The target is a tetratricopeptide repeat protein from Cyanophyceae.

Target sequence: MRLKLLGDKHPDVATSLNNLAGLYRSQGRYDEAEVLLKQALEMSQNLLGNKHPSVANGFNNLALLYNIQGRYEEAEPLYKHALEMFQKLLGNEHPSVATSLFNLGTLYQKQKNYPQAETAYRQALAITNIKLGPSHPLTSKIQGWLNSLPKPSN

Starting binder: SDDELFDALLRGMPFESEEARERQKRYLMRLFEAFEELYRRNPNPSKEEIARVGRRIEEEARAE

Predicted structure:
């Protein structure tokens, strides 16, 4: 009896919901993905508390889904919340902070807020260059997005 | 196949037993089937309808 409840509330249950949500997201079925991501986030909060990196990832995943749909007003506060959580839990120079900054950068770029996108990408690169190295796939990815921004007119 | 897809969704996860893994696989399959059934009845379901299906399957899985 208790083993079924633990299985129902085990972190792997939340992870498997995130994976299924990813499948629906890749198919453009965003409402199903949203339902599953919200369930996974609630599960993580109940199991781990609101001061855990897995919960920050949950907010980040939901924000990404909204970002893809152009729901920028819903995505931005979730990305910022996840960033703040990662900074407090893991430190300002942790790779997860860089990923969060990168995600915010992509949001700003889609809104054509190029100055804020550039700032976010450069902050992310500062971290990944030091912590992961200039040849790391994440560093290269962020550099590519930074390079894609319109050139300043000045 | 659907079976291979759901095995892939669970790949690398440290379940306590094969039985626990199979229970989670069945849960994912039920969610998938329920969403597909909803879409067959209503090709443009509301967010609330989709959320209701998700909650129903979660509740049914807990009752196991």
């Amino acid at each position: 009896m208790r083993l079924k409840l633990l299985g129902d509330k085990h972190p792997d249950v939340a992870t498997s919901l995130n994976n299924l949500a990813g499948l629906y997201r890749s198919q453009g079925r965003y409402d199903e993905a949203e339902v599953l991501l919200k369930q996974a986030l609630e599960m993580s909060q109940n199991l781990l508390g609101n001061k855990h990196p897995s919960v920050a990832n949950g907010f980040n995943n939901l924000a990404l889904l909204y970002n893809i749909q152009g729901r920028y007003e819903e995505a931005e506060p979730l990305y910022k919340h996840a960033l703040e959580m990662f900074q407090k839990l893991l430190g300002n120079e942790h790779p997860s902070v860089a990923t969060s900054l990168f995600n915010l950068g992509t949001l700003y770029q889609k809104q054509k807020n190029y100055p804020q996108a550039e700032t976010a990408y450069r902050q992310a690169l500062a971290i990944t260059n030091i912590k992961l190295g200039p040849s790391h796939p994440l560093t290269s990815k962020i550099q590519g997005w930074l390079n894609s921004l319109p050139k300043p007119s000045n | 196949s659907d079976d291979e897809l759901f095995d892939a969704l669970l790949r690398g996860m440290p379940f306590e037993s094969e039985e626990a893994r199979e229970r989670q696989k069945r849960y994912l399959m039920r969610l998938f089937e329920a969403f597909e059934e909803l879409y067959r009845r209503n090709p443009n379901p509301s967010k609330e309808e989709i959320a209701r299906v998700g909650r129903r399957i979660e509740e049914e899985a807990r009752a196991e």

All structures and binding effects below come from computation, and none has been measured.

The first design carries M13E, and it is predicted to bind less strongly than the starting binder, our initial baseline. The binder's M13 sits in the loop after helix 1 and rests against target D12, T15 and S16. With glutamate there, no reliable bound arrangement emerges. Trading a flexible, greasy side chain for a negative charge beside target D12 may be costly in these surroundings.

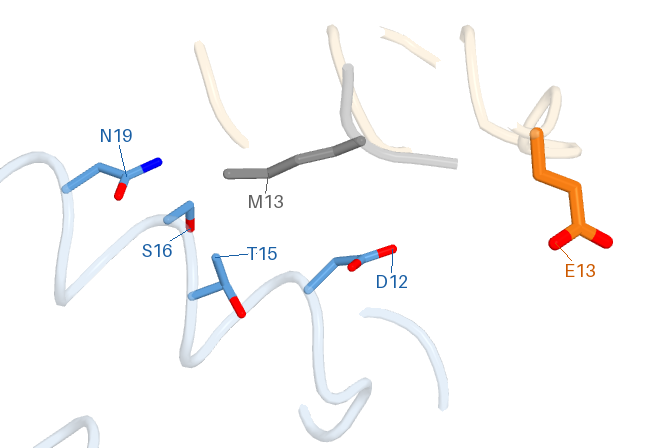
M13E beside target D12, T15, S16 and N19, with the old side chain in gray, the new one in orange and target residues in blue. Throughout, dashed lines are the polar contacts of just the one model drawn; the text goes by what most predictions agree on, which may be fewer bonds.

K47L may render the binder less potent than the baseline, going by the prediction. K47, on binder helix 3, leans on target D31 but also lies near the positive R71. Leucine removes that like-charge pairing, yet the binder can't be placed with confidence. The lysine's fit with the acidic surface probably matters more than the repulsion.

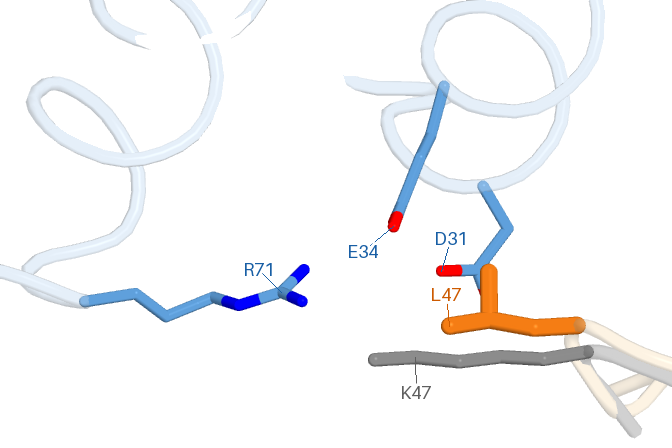
K47L with target D31, E34 and R71.

Per the model, E58L probably boosts affinity. The glutamate on binder helix 3 only grazes target Q39, whereas leucine settles against both Q39 and M43. Methionine and the carbon stem of glutamine make a reasonable bed for a nonpolar side chain, which likely explains the gain. This design becomes the baseline.

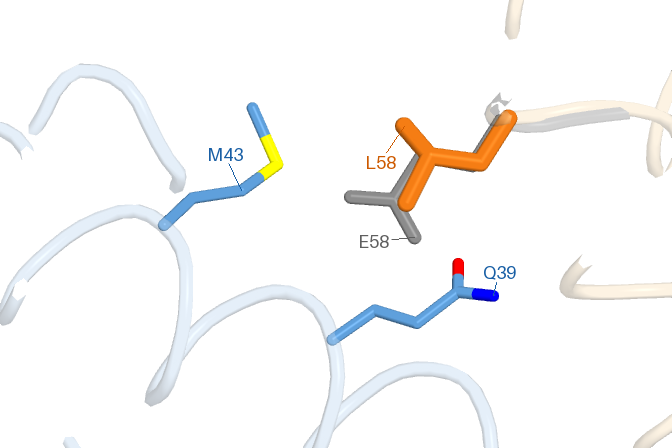
E58L with target Q39 and M43.

In the L5F/E22R variant, the interaction is predicted to weaken. L5 on binder helix 1 contacts target L23, while E22 on helix 2 has no lasting partner. One swap adds bulk and the other reverses a charge, but the resulting placement is too uncertain to say which is responsible.

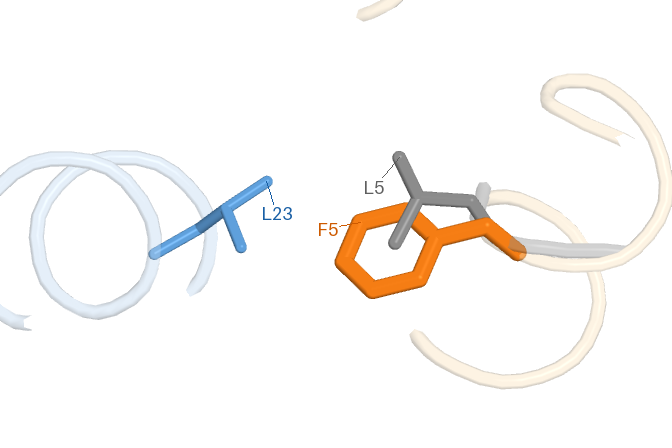
L5F with target L23.

With K47T, the computed binding is far weaker than the baseline's. The lysine that lay against target D31 gives way to a short, neutral side chain, and no dependable complex forms. Both leucine and threonine fall short here, which suggests that reach and positive charge count near target D31 and E34. Threonine is also a poor helix former.

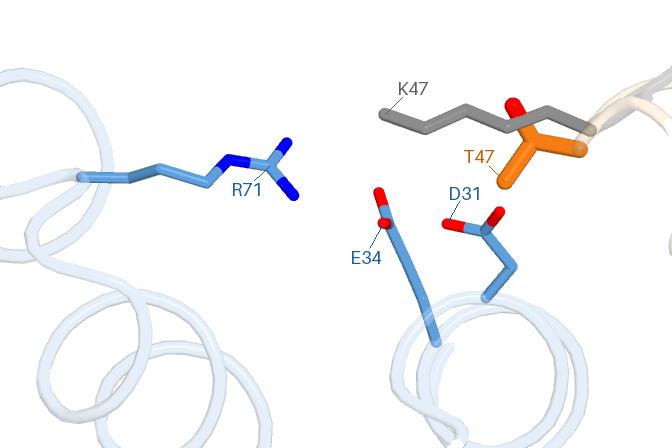
K47T with target D31, E34 and R71.

E16D/M29R is expected to make the binder more potent. Neither position, 16 in the binder's loop or 29 on helix 2, holds a steady target contact before or after. What does appear is a hydrogen bond from binder E36 to target Y24. The effect seems indirect and can't be assigned to either swap, so both go into the new baseline.

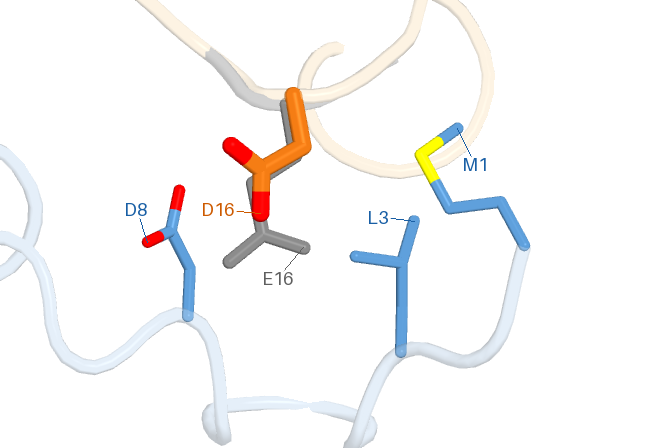
E16D with target M1, L3 and D8.

The model has M13E/P14E/E22R lowering affinity sharply. Binder M13 gives up target D12, T15 and S16, P14 gives up D12, and position 22 stays out of contact. The binder shifts: its L31 picks up target S16 and its F32 picks up L20 and L23. Meanwhile its L9 loses a backbone hydrogen bond to target N19 and its contact with L20, and its Q24 leaves V13. The new packing apparently doesn't make up for what is lost.

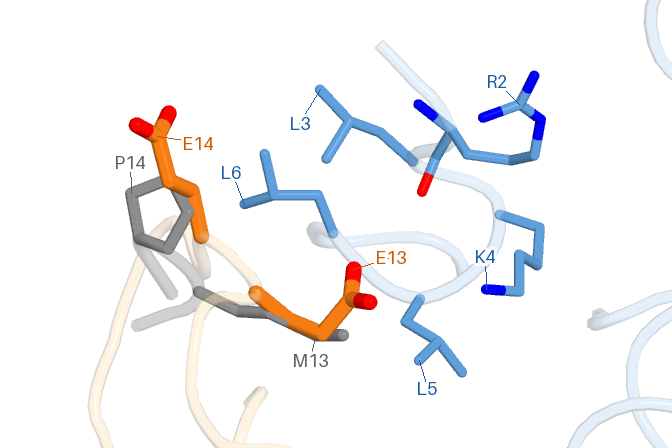
M13E and P14E with target R2, L3, K4, L5 and L6.

For L5F/M13E, the modelled interaction is much weaker. This design alters both the binder's contact with target L23 and its loop contact with D12, T15 and S16, and it yields no trustworthy placement. At least on this baseline, a larger side chain at 5 doesn't compensate for glutamate at 13.

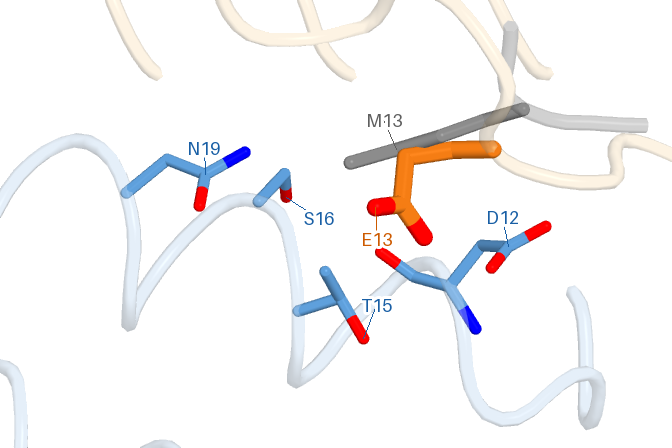
M13E with target D12, T15, S16 and N19.

Next is M13E alone, now with E58L, E16D and M29R in place, and it is predicted to bind far less strongly than the baseline. Methionine's contacts with target D12, T15 and S16 again give way to an uncertain complex. The gains made elsewhere aren't enough for the loop to accommodate this swap.

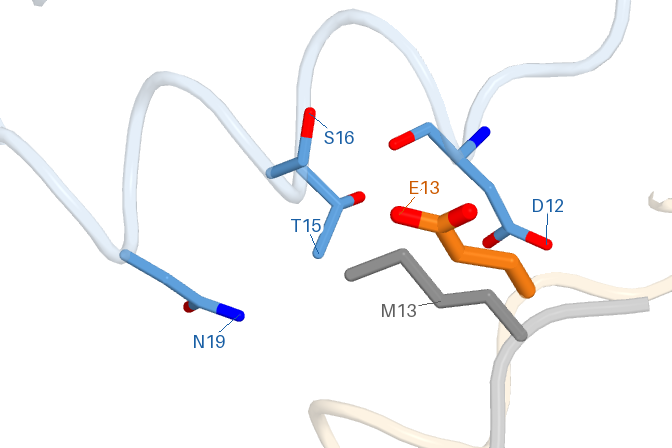
M13E among target D12, T15, S16 and N19.

R11A/M13E may leave the binder much less potent, according to the calculation. Binder R11 is a loop residue without a stable target contact, so trimming it removes no obvious interaction. Still, the binder finds no convincing position, much as when M13 alone is taken off target D12, T15 and S16.

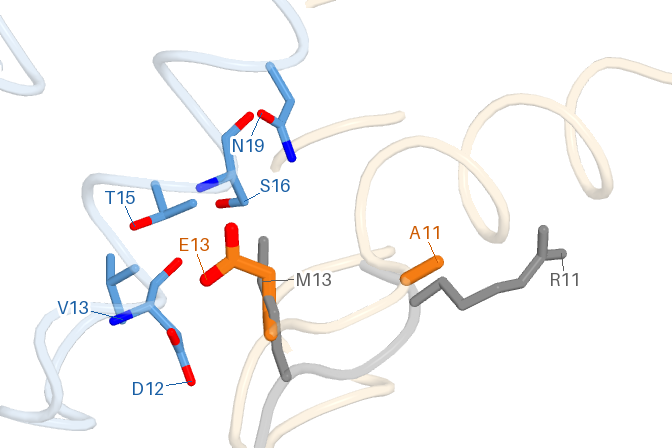
R11A and M13E with target D12, V13, T15, S16 and N19.

Per the model, M13E/P14E probably lowers affinity. The binder docks differently, and neither glutamate holds on to the target, where methionine and proline both used to touch D12. Adjacent acids facing an aspartate could be unfavorable when nothing holds them in a useful orientation.

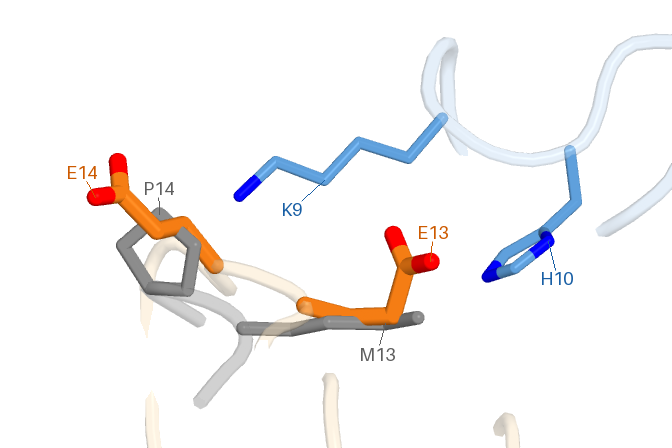
M13E and P14E with target K9 and H10.

In the L9N variant, the interaction is predicted to be greatly weakened. L9, on binder helix 1, lies against target N19 and L20 and hydrogen bonds to N19 through its backbone. Asparagine could in principle keep the backbone bond, yet no clear docking survives. That points to the leucine's hydrophobic packing as the support for this contact.

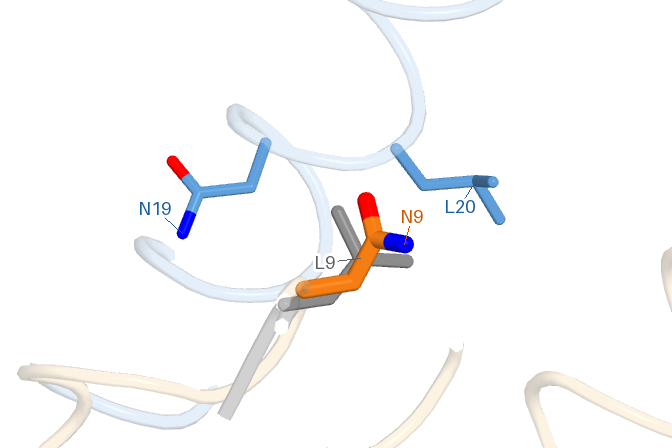
L9N with target N19 and L20.

With L5F/R11A, the computed binding is weaker than the baseline's. Phenylalanine meets target L23 just as leucine does, and binder position 11 stays clear of the target. Farther away, the hydrogen bond between binder E36 and target Y24 disappears. So the ring can fit, and the local contacts don't explain the drop.

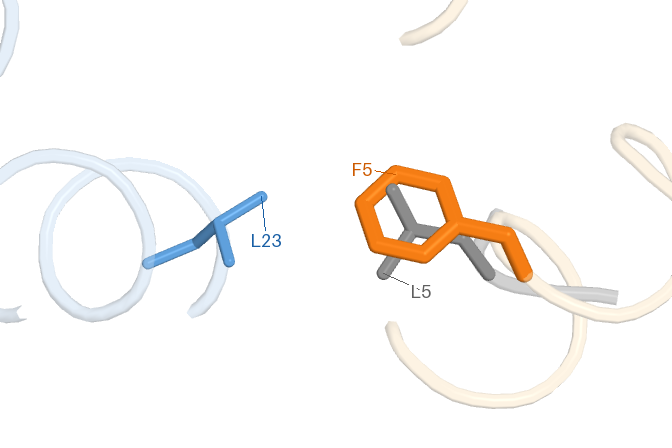
L5F against target L23.

L5F/L9T/L10F is expected to make the binder less potent. These helix 1 swaps come with a shift across the target. Binder position 5 moves from target L23 to L64, position 10 goes from brushing S16 to resting on N18, and T9 keeps none of leucine's hold on N19 and L20. Binder D3 gains a salt bridge to target R25 and binder L28 reaches L17, but M13 loses D12, T15 and S16. The result fits a need for leucine at 9, though that swap isn't isolated.

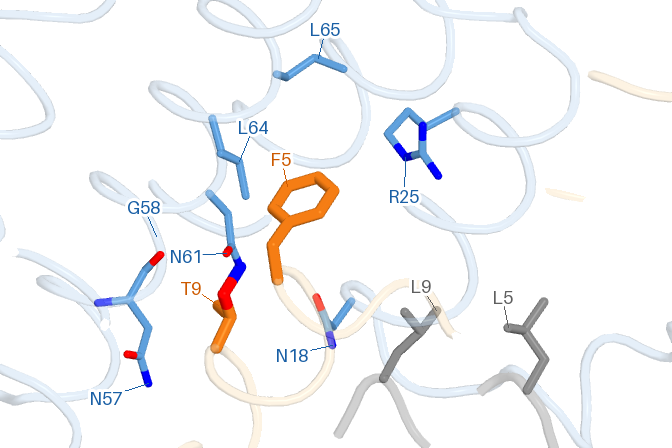
L5F and L9T with target N18, R25, N57, G58, N61, L64 and L65.

The model has E19Y/A20G/A61M cutting affinity heavily. Binder positions 19 and 20 are on helix 2 and 61 is on helix 3, and none has a persistent target contact in the baseline. The variant can't be docked reliably, and contacts offer no explanation. Glycine might loosen helix 2, but that is a guess.

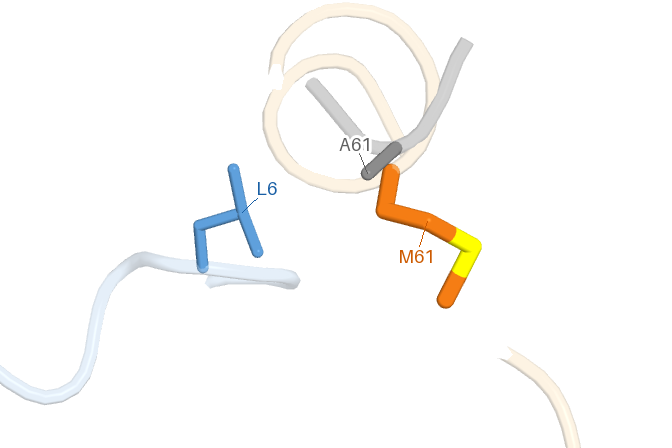
A61M with target L6.

For L9T/F15L/D16N, the modelled interaction is far weaker, with no credible bound structure. The binder's loop residues 15 and 16 aren't steadily touching the target in the baseline, while L9 is engaged with target N19 and L20. That makes the small, polar threonine the natural suspect, although the loop swaps may contribute.

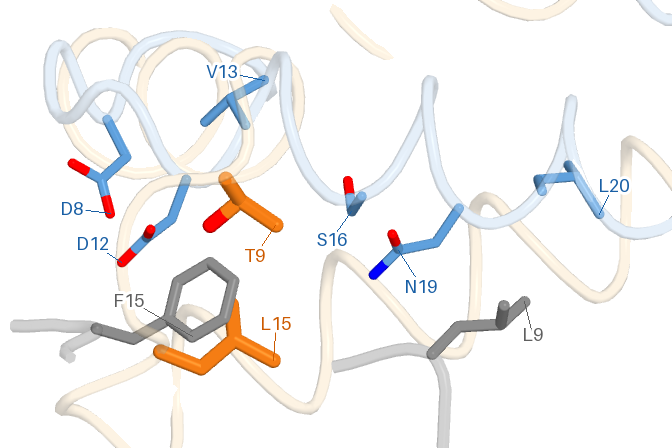
L9T and F15L with target D8, D12, V13, S16, N19 and L20.

The L28K design is predicted to bind much less strongly than the baseline. L28 on binder helix 2 sits on target S16 and L20, and with lysine the placement becomes unreliable. Burying a charge against L20, with no acidic partner among those contacts, is the likely problem.

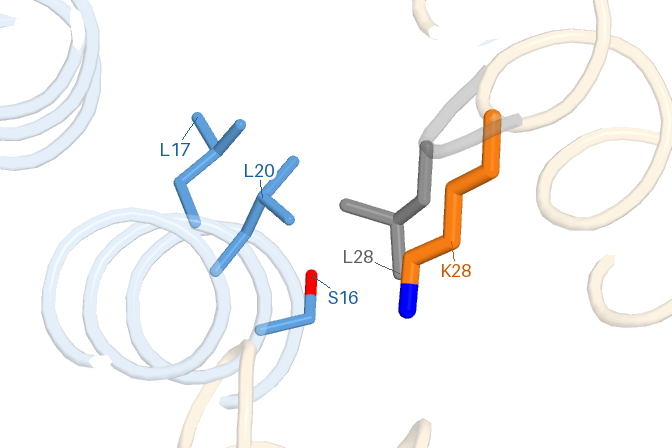
L28K with target S16, L17 and L20.

P14E may render the binder more potent, going by the prediction. Proline simply rests on target D12, while the new loop residue hydrogen bonds through its backbone to target H10 and D12. Binder Y39 also gains contact with target R29. Proline has no backbone NH to donate, so freeing the main chain may matter more than adding the acid. The earlier designs containing P14E also replaced M13, which stays here. This is the new baseline.

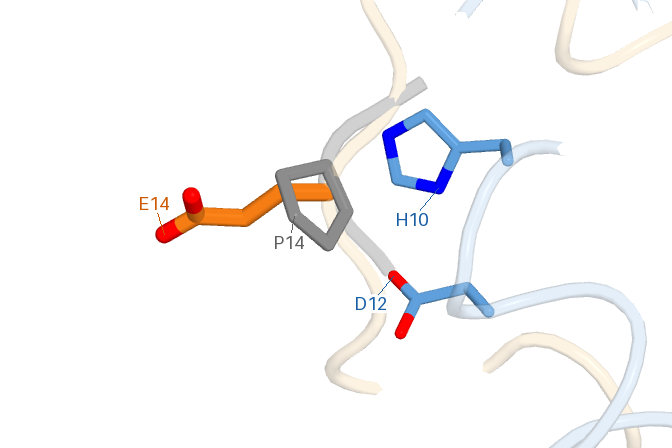
P14E with target H10 and D12.

Per the model, L5F/R11A/M13E probably boosts affinity over that baseline. Binder F5 keeps the contact with target L23, and A11 lightly touches T15 and N19. Where methionine lay on target D12, T15 and S16, E13 rests on V13 and A14 and hydrogen bonds to the backbone of T15 and S16 and to the S16 side chain. This resembles helix capping, in which a carboxylate accepts bonds from exposed NH groups at the start of a helix.

Elsewhere, binder L10 gains target S16, F32 gains L20, and R62 forms a salt bridge with E42, while E14 loses its backbone bond to D12. M13E fared poorly in every earlier setting, and L5F/R11A also lost ground. Perhaps the loop presents the glutamate properly only when these swaps and P14E come together. All three are kept.

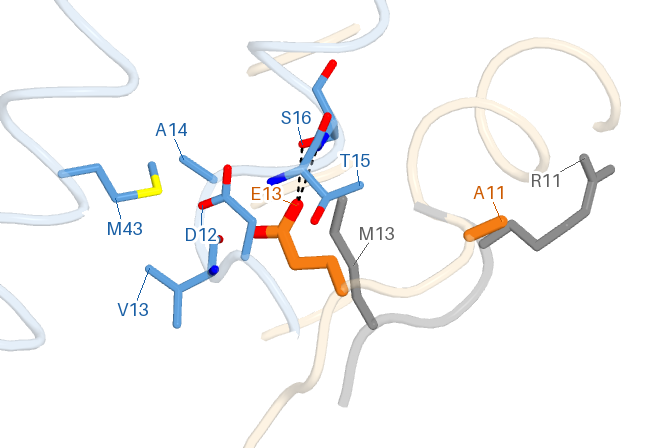
M13E and R11A with target D12, V13, A14, T15, S16 and M43.

That last design is the best overall. It carries L5F, R11A, M13E, P14E, E16D, M29R and E58L, and is predicted to bind far better than the start, with a confidently modelled interface.

Final binder: SDDEFFDALLAGEEFDSEEARERQKRYLRRLFEAFEELYRRNPNPSKEEIARVGRRILEEARAE

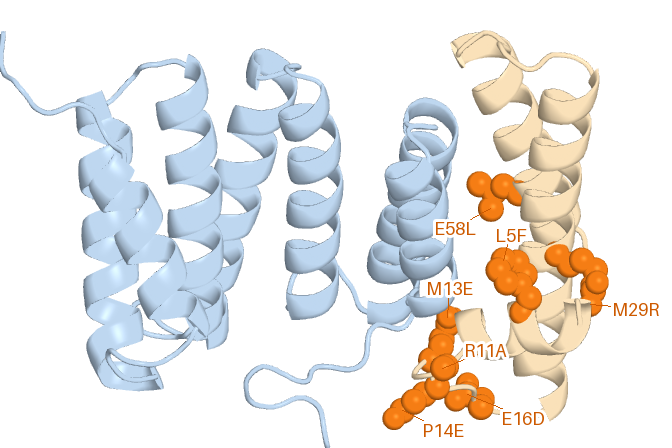
The whole final complex, with the target in pale blue, the binder in pale orange and side chains that differ from the start as orange spheres.

For this target, the predictions favor a hydrophobic center. Binder L9, L28 and F32 gather on target L20, F5 covers L23, Y27 lies on L17, L31 meets L36, and F35 spans Y24, E32, V35 and L36. Leucine at 58 suits the surface by target Q39 better than glutamate does. Of these, 9, 28 and 58 have single-swap evidence, while the case for the others rests mainly on modelled contacts.

Around that center, the favored side chains are polar and matched to their partners: binder Q24 with target S16, E36 with Y24 and R29, K47 with D31 and E34, and R62 with E42. The loop does best with proline replaced at 14 and a glutamate at 13 bonding to target T15 and S16, but that glutamate pays off only alongside F5, A11 and E14. Otherwise methionine is the safer choice. The predictions argue against polar or charged residues at 9 and 28, against shorter neutral replacements for K47, and against assuming that positions away from the interface are free to change.